# Side-chain swaps in a nanobody against a GntR-family regulator

The starting design is a nanobody (VHH) modelled against a mostly helical surface of a GntR-family transcriptional regulator from Pseudonocardia. Every structure and binding effect described here is inferred by computation, and none has been measured.

Target sequence: MARAPLARAAGRSTALVLAELRRAISQGDLAPGEQIRQQLWADRIGVSRPPLREALEILTTEGLVVHGVNQGYFVTRFSRDEMQQLYTMRLLLEQEALTSLRWPDENRLAEFEEQVRGIEEHALAGRPDIAMQGLSDLYIGIYQLCGRHLIVDEIQRLWIKTTAYRSLSFDIMRDPAASGRRLRGILELLREHDLDALRETLLHPTIRGKLGTAVPDVAHHEQGDDGRVVAS

Starting nanobody: EVQLVESGGGLVQPGRSLTLSCAASGFSIGSYWMGWYRQAPGKQRELVAAIFRSHIEYADSVKGRFTISRDNAKNSIYLQMNSLRPEDTALYYCARDGLRSDTSDGSVWGQGTQVTVSS

Predicted starting complex, target first:
Amino acid sequence: MARAPLARAAGRSTALVLAELRRAISQGDLAPGEQIRQQLWADRIGVSRPPLREALEILTTEGLVVHGVNQGYFVTRFSRDEMQQLYTMRLLLEQEALTSLRWPDENRLAEFEEQVRGIEEHALAGRPDIAMQGLSDLYIGIYQLCGRHLIVDEIQRLWIKTTAYRSLSFDIMRDPAASGRRLRGILELLREHDLDALRETLLHPTIRGKLGTAVPDVAHHEQGDDGRVVAS
Amino acid sequence: EVQLVESGGGLVQPGRSLTLSCAASGFSIGSYWMGWYRQAPGKQRELVAAIFRSHIEYADSVKGRFTISRDNAKNSIYLQMNSLRPEDTALYYCARDGLRSDTSDGSVWGQGTQVTVSS
Repeated sequence: MARAPLARAAGRSTALVLAELRRAISQGDLAPGEQIRQQLWADRIGVSRPPLREALEILTTEGLVVHGVNQGYFVTRFSRDEMQQLYTMRLLLEQEALTSLRWPDENRLAEFEEQVRGIEEHALAGRPDIAMQGLSDLYIGIYQLCGRHLIVDEIQRLWIKTTAYRSLSFDIMRDPAASGRRLRGILELLREHDLDALRETLLHPTIRGKLGTAVPDVAHHEQGDDGRVVAS
Repeated sequence: EVQLVESGGGLVQPGRSLTLSCAASGFSIGSYWMGWYRQAPGKQRELVAAIFRSHIEYADSVKGRFTISRDNAKNSIYLQMNSLRPEDTALYYCARDGLRSDTSDGSVWGQGTQVTVSS
């Protein structure tokens, strides 16, 4: 696309920085609670500091980053209890979106099928950042079928907040073919209009609880600001 | 208790047929991807065939020779293996794949049934 969609209000350099920082967080190059060293990342991305600061402010508004007074920017970190609350909120909202879902026509299903093929292809090719973004886009796209913008917006905000934790537990890279089959199964449930099976597949409480307890990898990344870097 | 029990393996000559059965208990197979996997000595376990509702997937090496099927009333899946070759010799496992999992903990495996193809 010659004029790729840009982040709302963001320029081209800011959009580049946003994409790169989100990738680093989702891949674990920036862990929950880790400081985002501005000069280091500006140099790494090849931009000046103004677009980097603008991107950090956008990420802060989204809840993926926290700005500590006189301490800089940090990847948001959640306690075990806070993660459980976040996943509880996701479960409730995602269940509501599925309950009011409008079933897709064949053209919409074909679009989802192309997304699933892309996710599997990138995972097989060893591109976890692209595969995981594709997975997020697919699930948000399915929830968007409910036509209730306010609910979907909040679901998306919660997915963004949990980005670093999802990358640590993401199983698509362990078995891309099995994950591809699971996604194709979800599309078959959409084609069959099987709401009960969709709820069981997408919202299983045990899976949500296990995801919320994946926080242990975060603890070894805290360096001297444990109390101040915990997301509020 | 969730269990998968395979049966139907054995020793057969090349070119002959076998049918494997997998009886599931503790869950309804219609809600999950169900599959047959195999592992030959010294090799990695590989997918042979998988089924979910009307969607079926086969490994390239068995396409056209093997047929997976499901009987919801018996809560069982089957693998019809025709035109068997020596390279089909393996321990065959029935498995339930999770519909969505953040970990691999949702998979359930049987103990396996041996298929040996030799003259």

Residues are numbered sequentially along each chain, without an antibody numbering scheme. The nanobody gathers Trp33, Tyr37, Leu47, Glu57 and Asp97 around the target's Arg181. In CDR2, Phe52 rests on target Gly185 and Leu189, Arg53 forms salt bridges with target Glu192 and Asp194, and Glu57 pairs with target Arg184. From CDR3, Leu99 and Arg100 lean on target Thr201.

Each candidate is built from the template, the best design so far, and judged against it.

## Candidate 1: H55Y

H55Y appears to impair predicted binding. His55, in CDR2, only grazes target Arg184. The larger tyrosine ring may fit poorly there, but the variant cannot be placed reliably on the target, so the cause stays open.

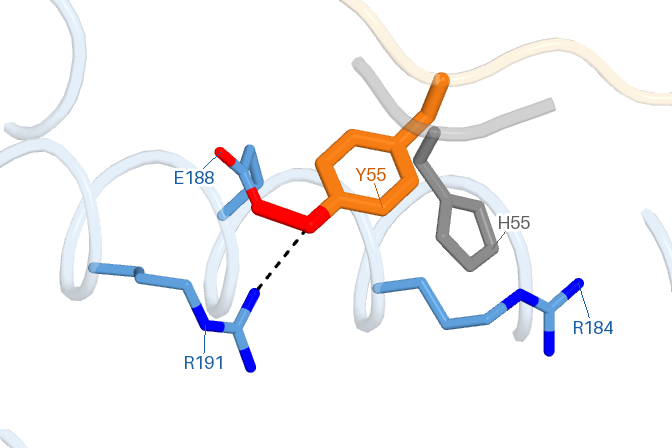
H55Y near target Arg184, Glu188 and Arg191, with the old side chain in gray, the new one in orange and target residues in blue. Each close-up shows one of several predicted models, with close polar atoms joined by dashes; some don't hold up in repeat predictions, and the text doesn't count them.

## Candidate 2: S101D

Against the target, the S101D variant performs worse than the template in the model. Ser101 of CDR3 lightly touches target Asp171 and Arg182. An aspartate could be repelled by the first or attracted by the second. Repulsion may dominate, though there is no dependable pose to confirm it.

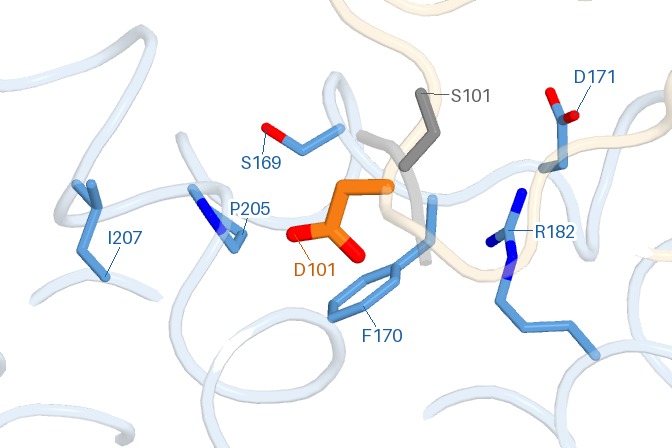
S101D with nearby target residues, including Phe170, Asp171 and Arg182.

## Candidate 3: T103E

Computed against the template, T103E comes out negative for binding. Thr103 of CDR3 brushes target Arg174 and Lys210, which look like natural partners for a glutamate. Yet no clear binding position emerges, and the contacts do not explain the loss.

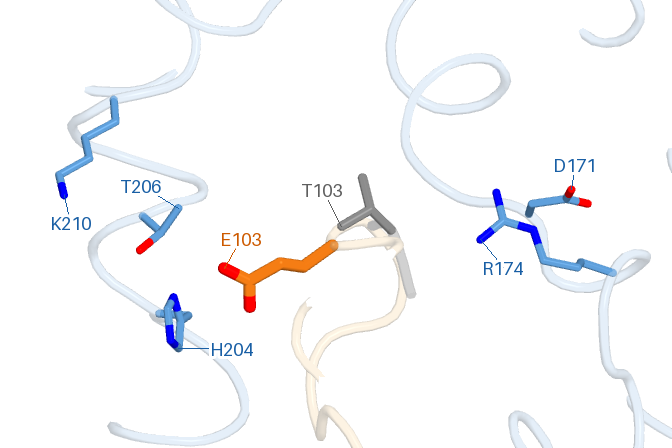
T103E with nearby target residues, including Asp171, Arg174 and Lys210.

## Candidate 4: R53Y

R53Y is predicted to leave the nanobody a far poorer binder than the template. Arg53 of CDR2 lies against target Glu192 and pairs its positive charge with both Glu192 and Asp194. The variant's pose is uncertain, but a neutral tyrosine cannot make these salt bridges, which probably explains the drop.

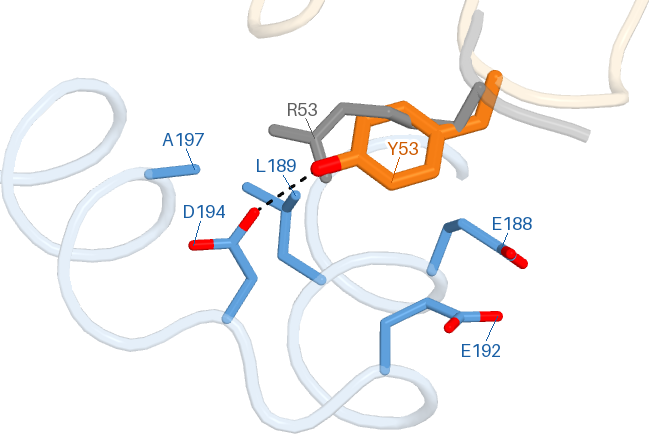
R53Y beside target Glu188, Leu189, Glu192, Asp194 and Ala197.

## Candidate 5: F52M

F52M appears to weaken modelled binding. Phe52 of CDR2 covers target Gly185 and Leu189. Having no side chain, glycine leaves a shallow patch on a helix where a flat ring can lie. Flexible methionine may cover it less well, although the model settles on no pose.

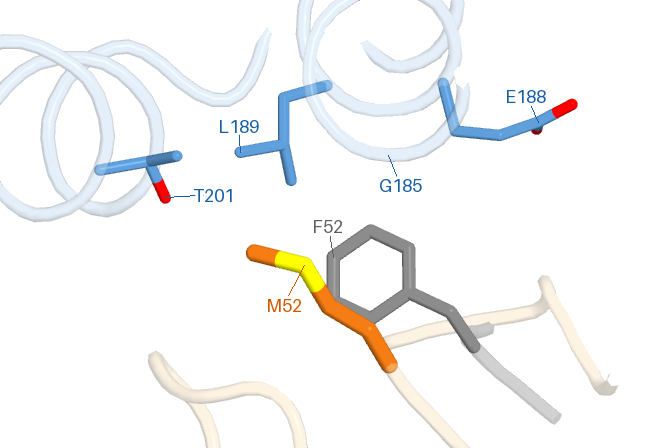
F52M beside target Gly185, Glu188, Leu189 and Thr201.

## Candidate 6: F52W and R100Y

The variant with F52W and R100Y performs far worse than the template in the calculation, and its placement is unresolved. Tryptophan may be too bulky for the spot over target Gly185 and Leu189. In CDR3, tyrosine removes a positive charge close to target Arg90, but it may also disturb Arg100's packing against target Tyr139, Thr201 and Leu202. Neither swap can be blamed alone.

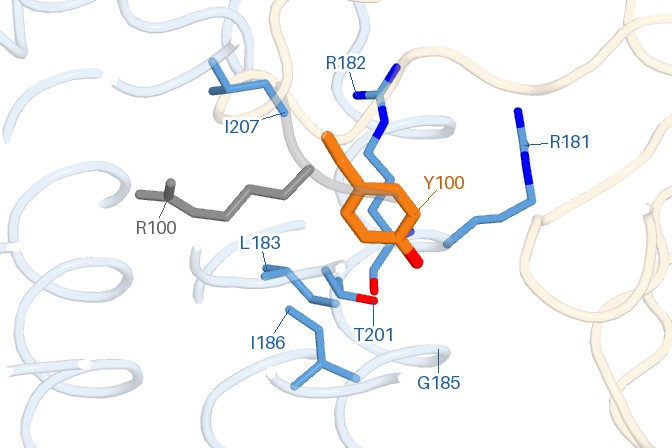
R100Y, with the variant laid onto the earlier design's pose, near target residues including Arg182, Ile186 and Thr201.

## Candidate 7: D102W

For D102W, the computed outcome is positive for binding relative to the template. Asp102 of CDR3 makes only glancing contact with target Asp171, another acid. With tryptophan the pose shifts: Trp102 packs against target Ser169 and Phe170, and its backbone hydrogen-bonds to that of target Asp171. Trading a like charge for a broad aromatic surface plausibly accounts for the gain. D102W joins the template.

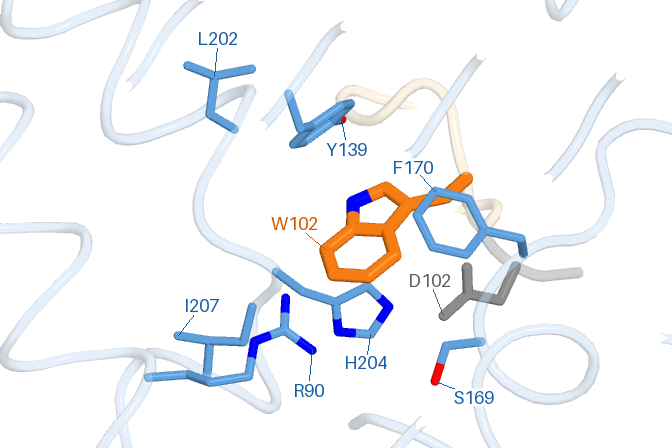
D102W, with the earlier binder laid onto the variant's pose, near target residues including Tyr139, Ser169 and Phe170.

## Candidate 8: R53Y with Trp102 in place

Against the updated template, R53Y is again predicted to make a far poorer binder. Arg53 still bridges to target Glu192 and Asp194 after the shift, while the tyrosine variant finds no convincing position. The new CDR3 packing apparently cannot make up for those charge pairs.

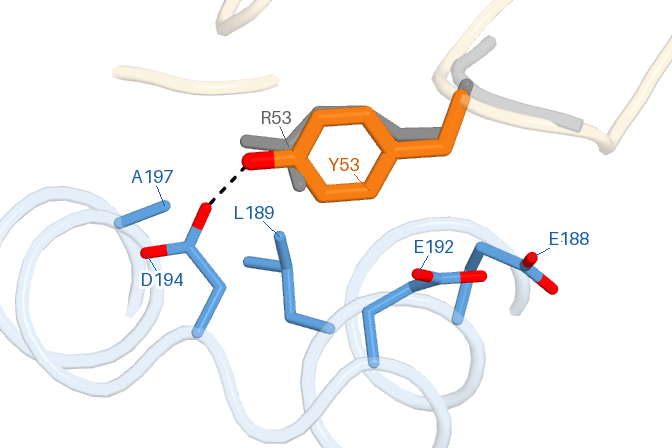
R53Y in the Trp102 background, near target residues including Glu192 and Asp194.

## Candidate 9: H55Y and T103G

Together, H55Y and T103G appear to impair predicted binding. Binder His55 skims target Arg184, and binder Thr103 now skims target Ser169 and Phe170. Such light contacts explain little, and the variant has no reliable pose. Glycine may loosen CDR3, but H55Y is already unfavorable alone in the starting design, so the share due to T103G is unknown.

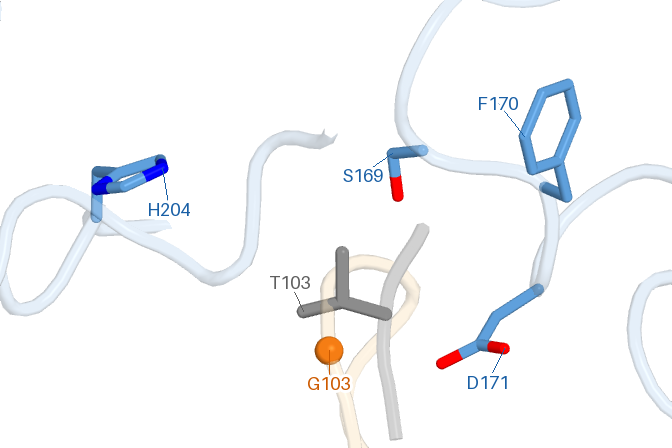
T103G beside target Ser169, Phe170, Asp171 and His204.

## Candidate 10: R53L

In the model, the R53L variant performs far worse than the template. Leucine offers a short hydrocarbon side chain where arginine reaches target Glu192 and Asp194, and the complex is left undefined. With aromatic and aliphatic replacements faring alike, the missing positive charge is the likeliest cause.

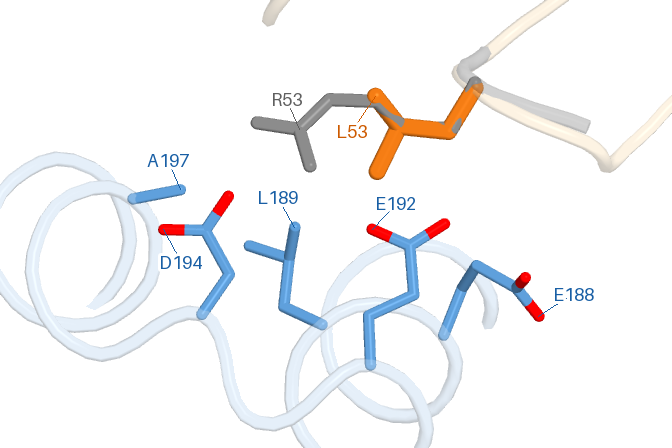
R53L, with the variant laid onto the earlier design's pose, near target residues including Leu189, Glu192 and Asp194.

## Candidate 11: G30R

Computed against the template, G30R is positive for binding. Gly30 of CDR1 has no lasting contact with the target, whereas Arg30 forms a salt bridge with target Glu192. The acidic patch that holds binder Arg53 seems to welcome another positive charge. Elsewhere, binder Arg53 gains packing against target Glu188, and binder Trp102 against target Leu202. G30R is carried forward alongside D102W.

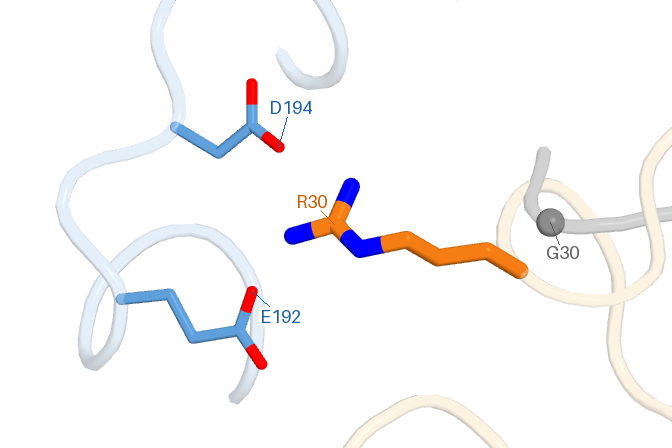
G30R beside target Glu192 and Asp194.

## Candidate 12: A50Q and G98W

A50Q with G98W is predicted to leave a far poorer binder than the template. Ala50 of CDR2 just reaches target Arg181, and Gly98 of CDR3 just reaches target Arg182. Enlarging both may crowd the middle of the interface, but no trustworthy pose shows this, and the two effects cannot be separated.

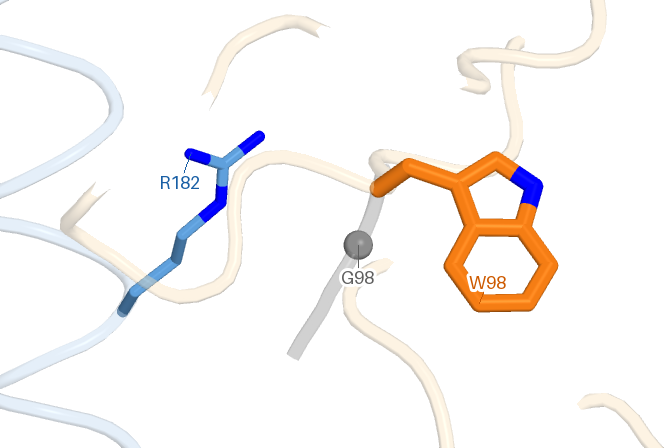
G98W, with the variant laid onto the earlier design's pose, beside target Arg182.

## Candidate 13: F52N

F52N appears to impair modelled binding severely. In this template, Phe52 spreads over target Gly185, Glu188 and Leu189. Small, polar asparagine is unlikely to replace that packing, and the variant cannot be positioned with confidence. The milder loss with methionine, on an earlier template, fits a need for nonpolar surface here.

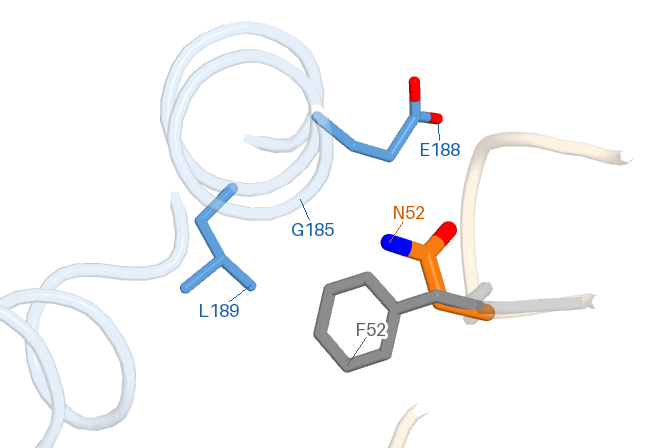
F52N, with the variant laid onto the earlier design's pose, beside target Gly185, Glu188 and Leu189.

## Candidate 14: R53S and R100E

The variant carrying R53S and R100E is computed to perform far worse than the template, with no settled pose. Serine gives up Arg53's salt bridges to target Glu192 and Asp194. Binder Arg100 now rests on target Thr201 and hydrogen-bonds to target Arg182 and the backbone of target Glu200. A glutamate might ease repulsion from target Arg208, but would bring an acid near Glu200. Losing Arg53 could explain the whole drop, so R100E cannot be judged alone.

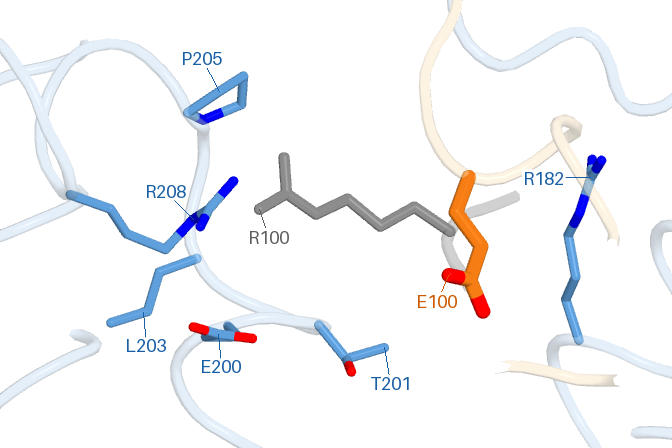
R100E, with the variant laid onto the earlier design's pose, near target residues including Arg182, Glu200, Thr201 and Arg208.

## Candidate 15: W33F and G98D

Computed against the template, W33F with G98D is strongly positive for binding. In CDR1, Trp33 packs against target Arg181 and Gly185 and hydrogen-bonds to the Arg181 backbone. The smaller Phe33 keeps only the packing against Arg181. In CDR3, Gly98's faint contact with target Arg182 becomes a hydrogen bond from the backbone of Asp98.

Other contacts change too. Binder Ser54 gains a backbone hydrogen bond to target Glu188, binder His55 packs against target Arg184, and binder Arg100 against target Glu200, while binder Trp102 leaves target Leu202. A smaller ring may let the loops settle closer, and an acid may suit the target's nearby arginines, but neither swap is tested alone. Both are kept.

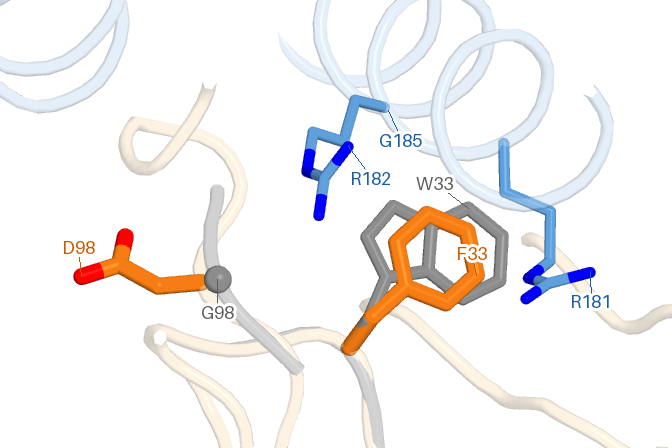
W33F and G98D beside target Arg181, Arg182 and Gly185.

## The resulting design

The best design overall carries G30R, W33F, G98D and D102W. It is predicted to bind far better than the start, and its interface is modelled with confidence.

Final nanobody: EVQLVESGGGLVQPGRSLTLSCAASGFSIRSYFMGWYRQAPGKQRELVAAIFRSHIEYADSVKGRFTISRDNAKNSIYLQMNSLRPEDTALYYCARDDLRSWTSDGSVWGQGTQVTVSS

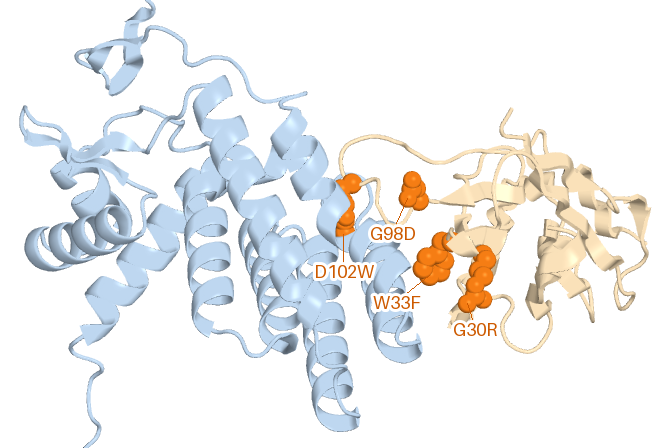
The whole final complex, with the target in pale blue, the binder in pale orange and the side chains that differ from the start as orange spheres.

## What this target wants from a binder

The predictions favor positive charge facing target Glu192 and Asp194, supplied by binder Arg53 and Arg30. At binder position 52, they favor phenylalanine over methionine or asparagine for covering target Gly185, Glu188 and Leu189. At binder position 102 they favor a large aromatic side chain: in the final model, Trp102 lies against target Leu135, Phe170, Ser179, Arg182 and Leu183.

The target's central arginines are met by rings and acids. Binder Phe33 and Tyr37 contact target Arg181, binder Glu57 pairs with target Arg184, and binder Asp97 now pairs with target Arg182. Binder Phe33 and Asp98 are supported only as a combination.

Above all, the predictions argue against neutral replacements for binder Arg53, a small polar residue at position 52, and bulk added at positions 50 and 98 together. They also disfavor tyrosine at binder position 55 and, at least in the starting pose, acids at 101 and 103, where a nearby positive charge on the target is not enough to make the swap pay.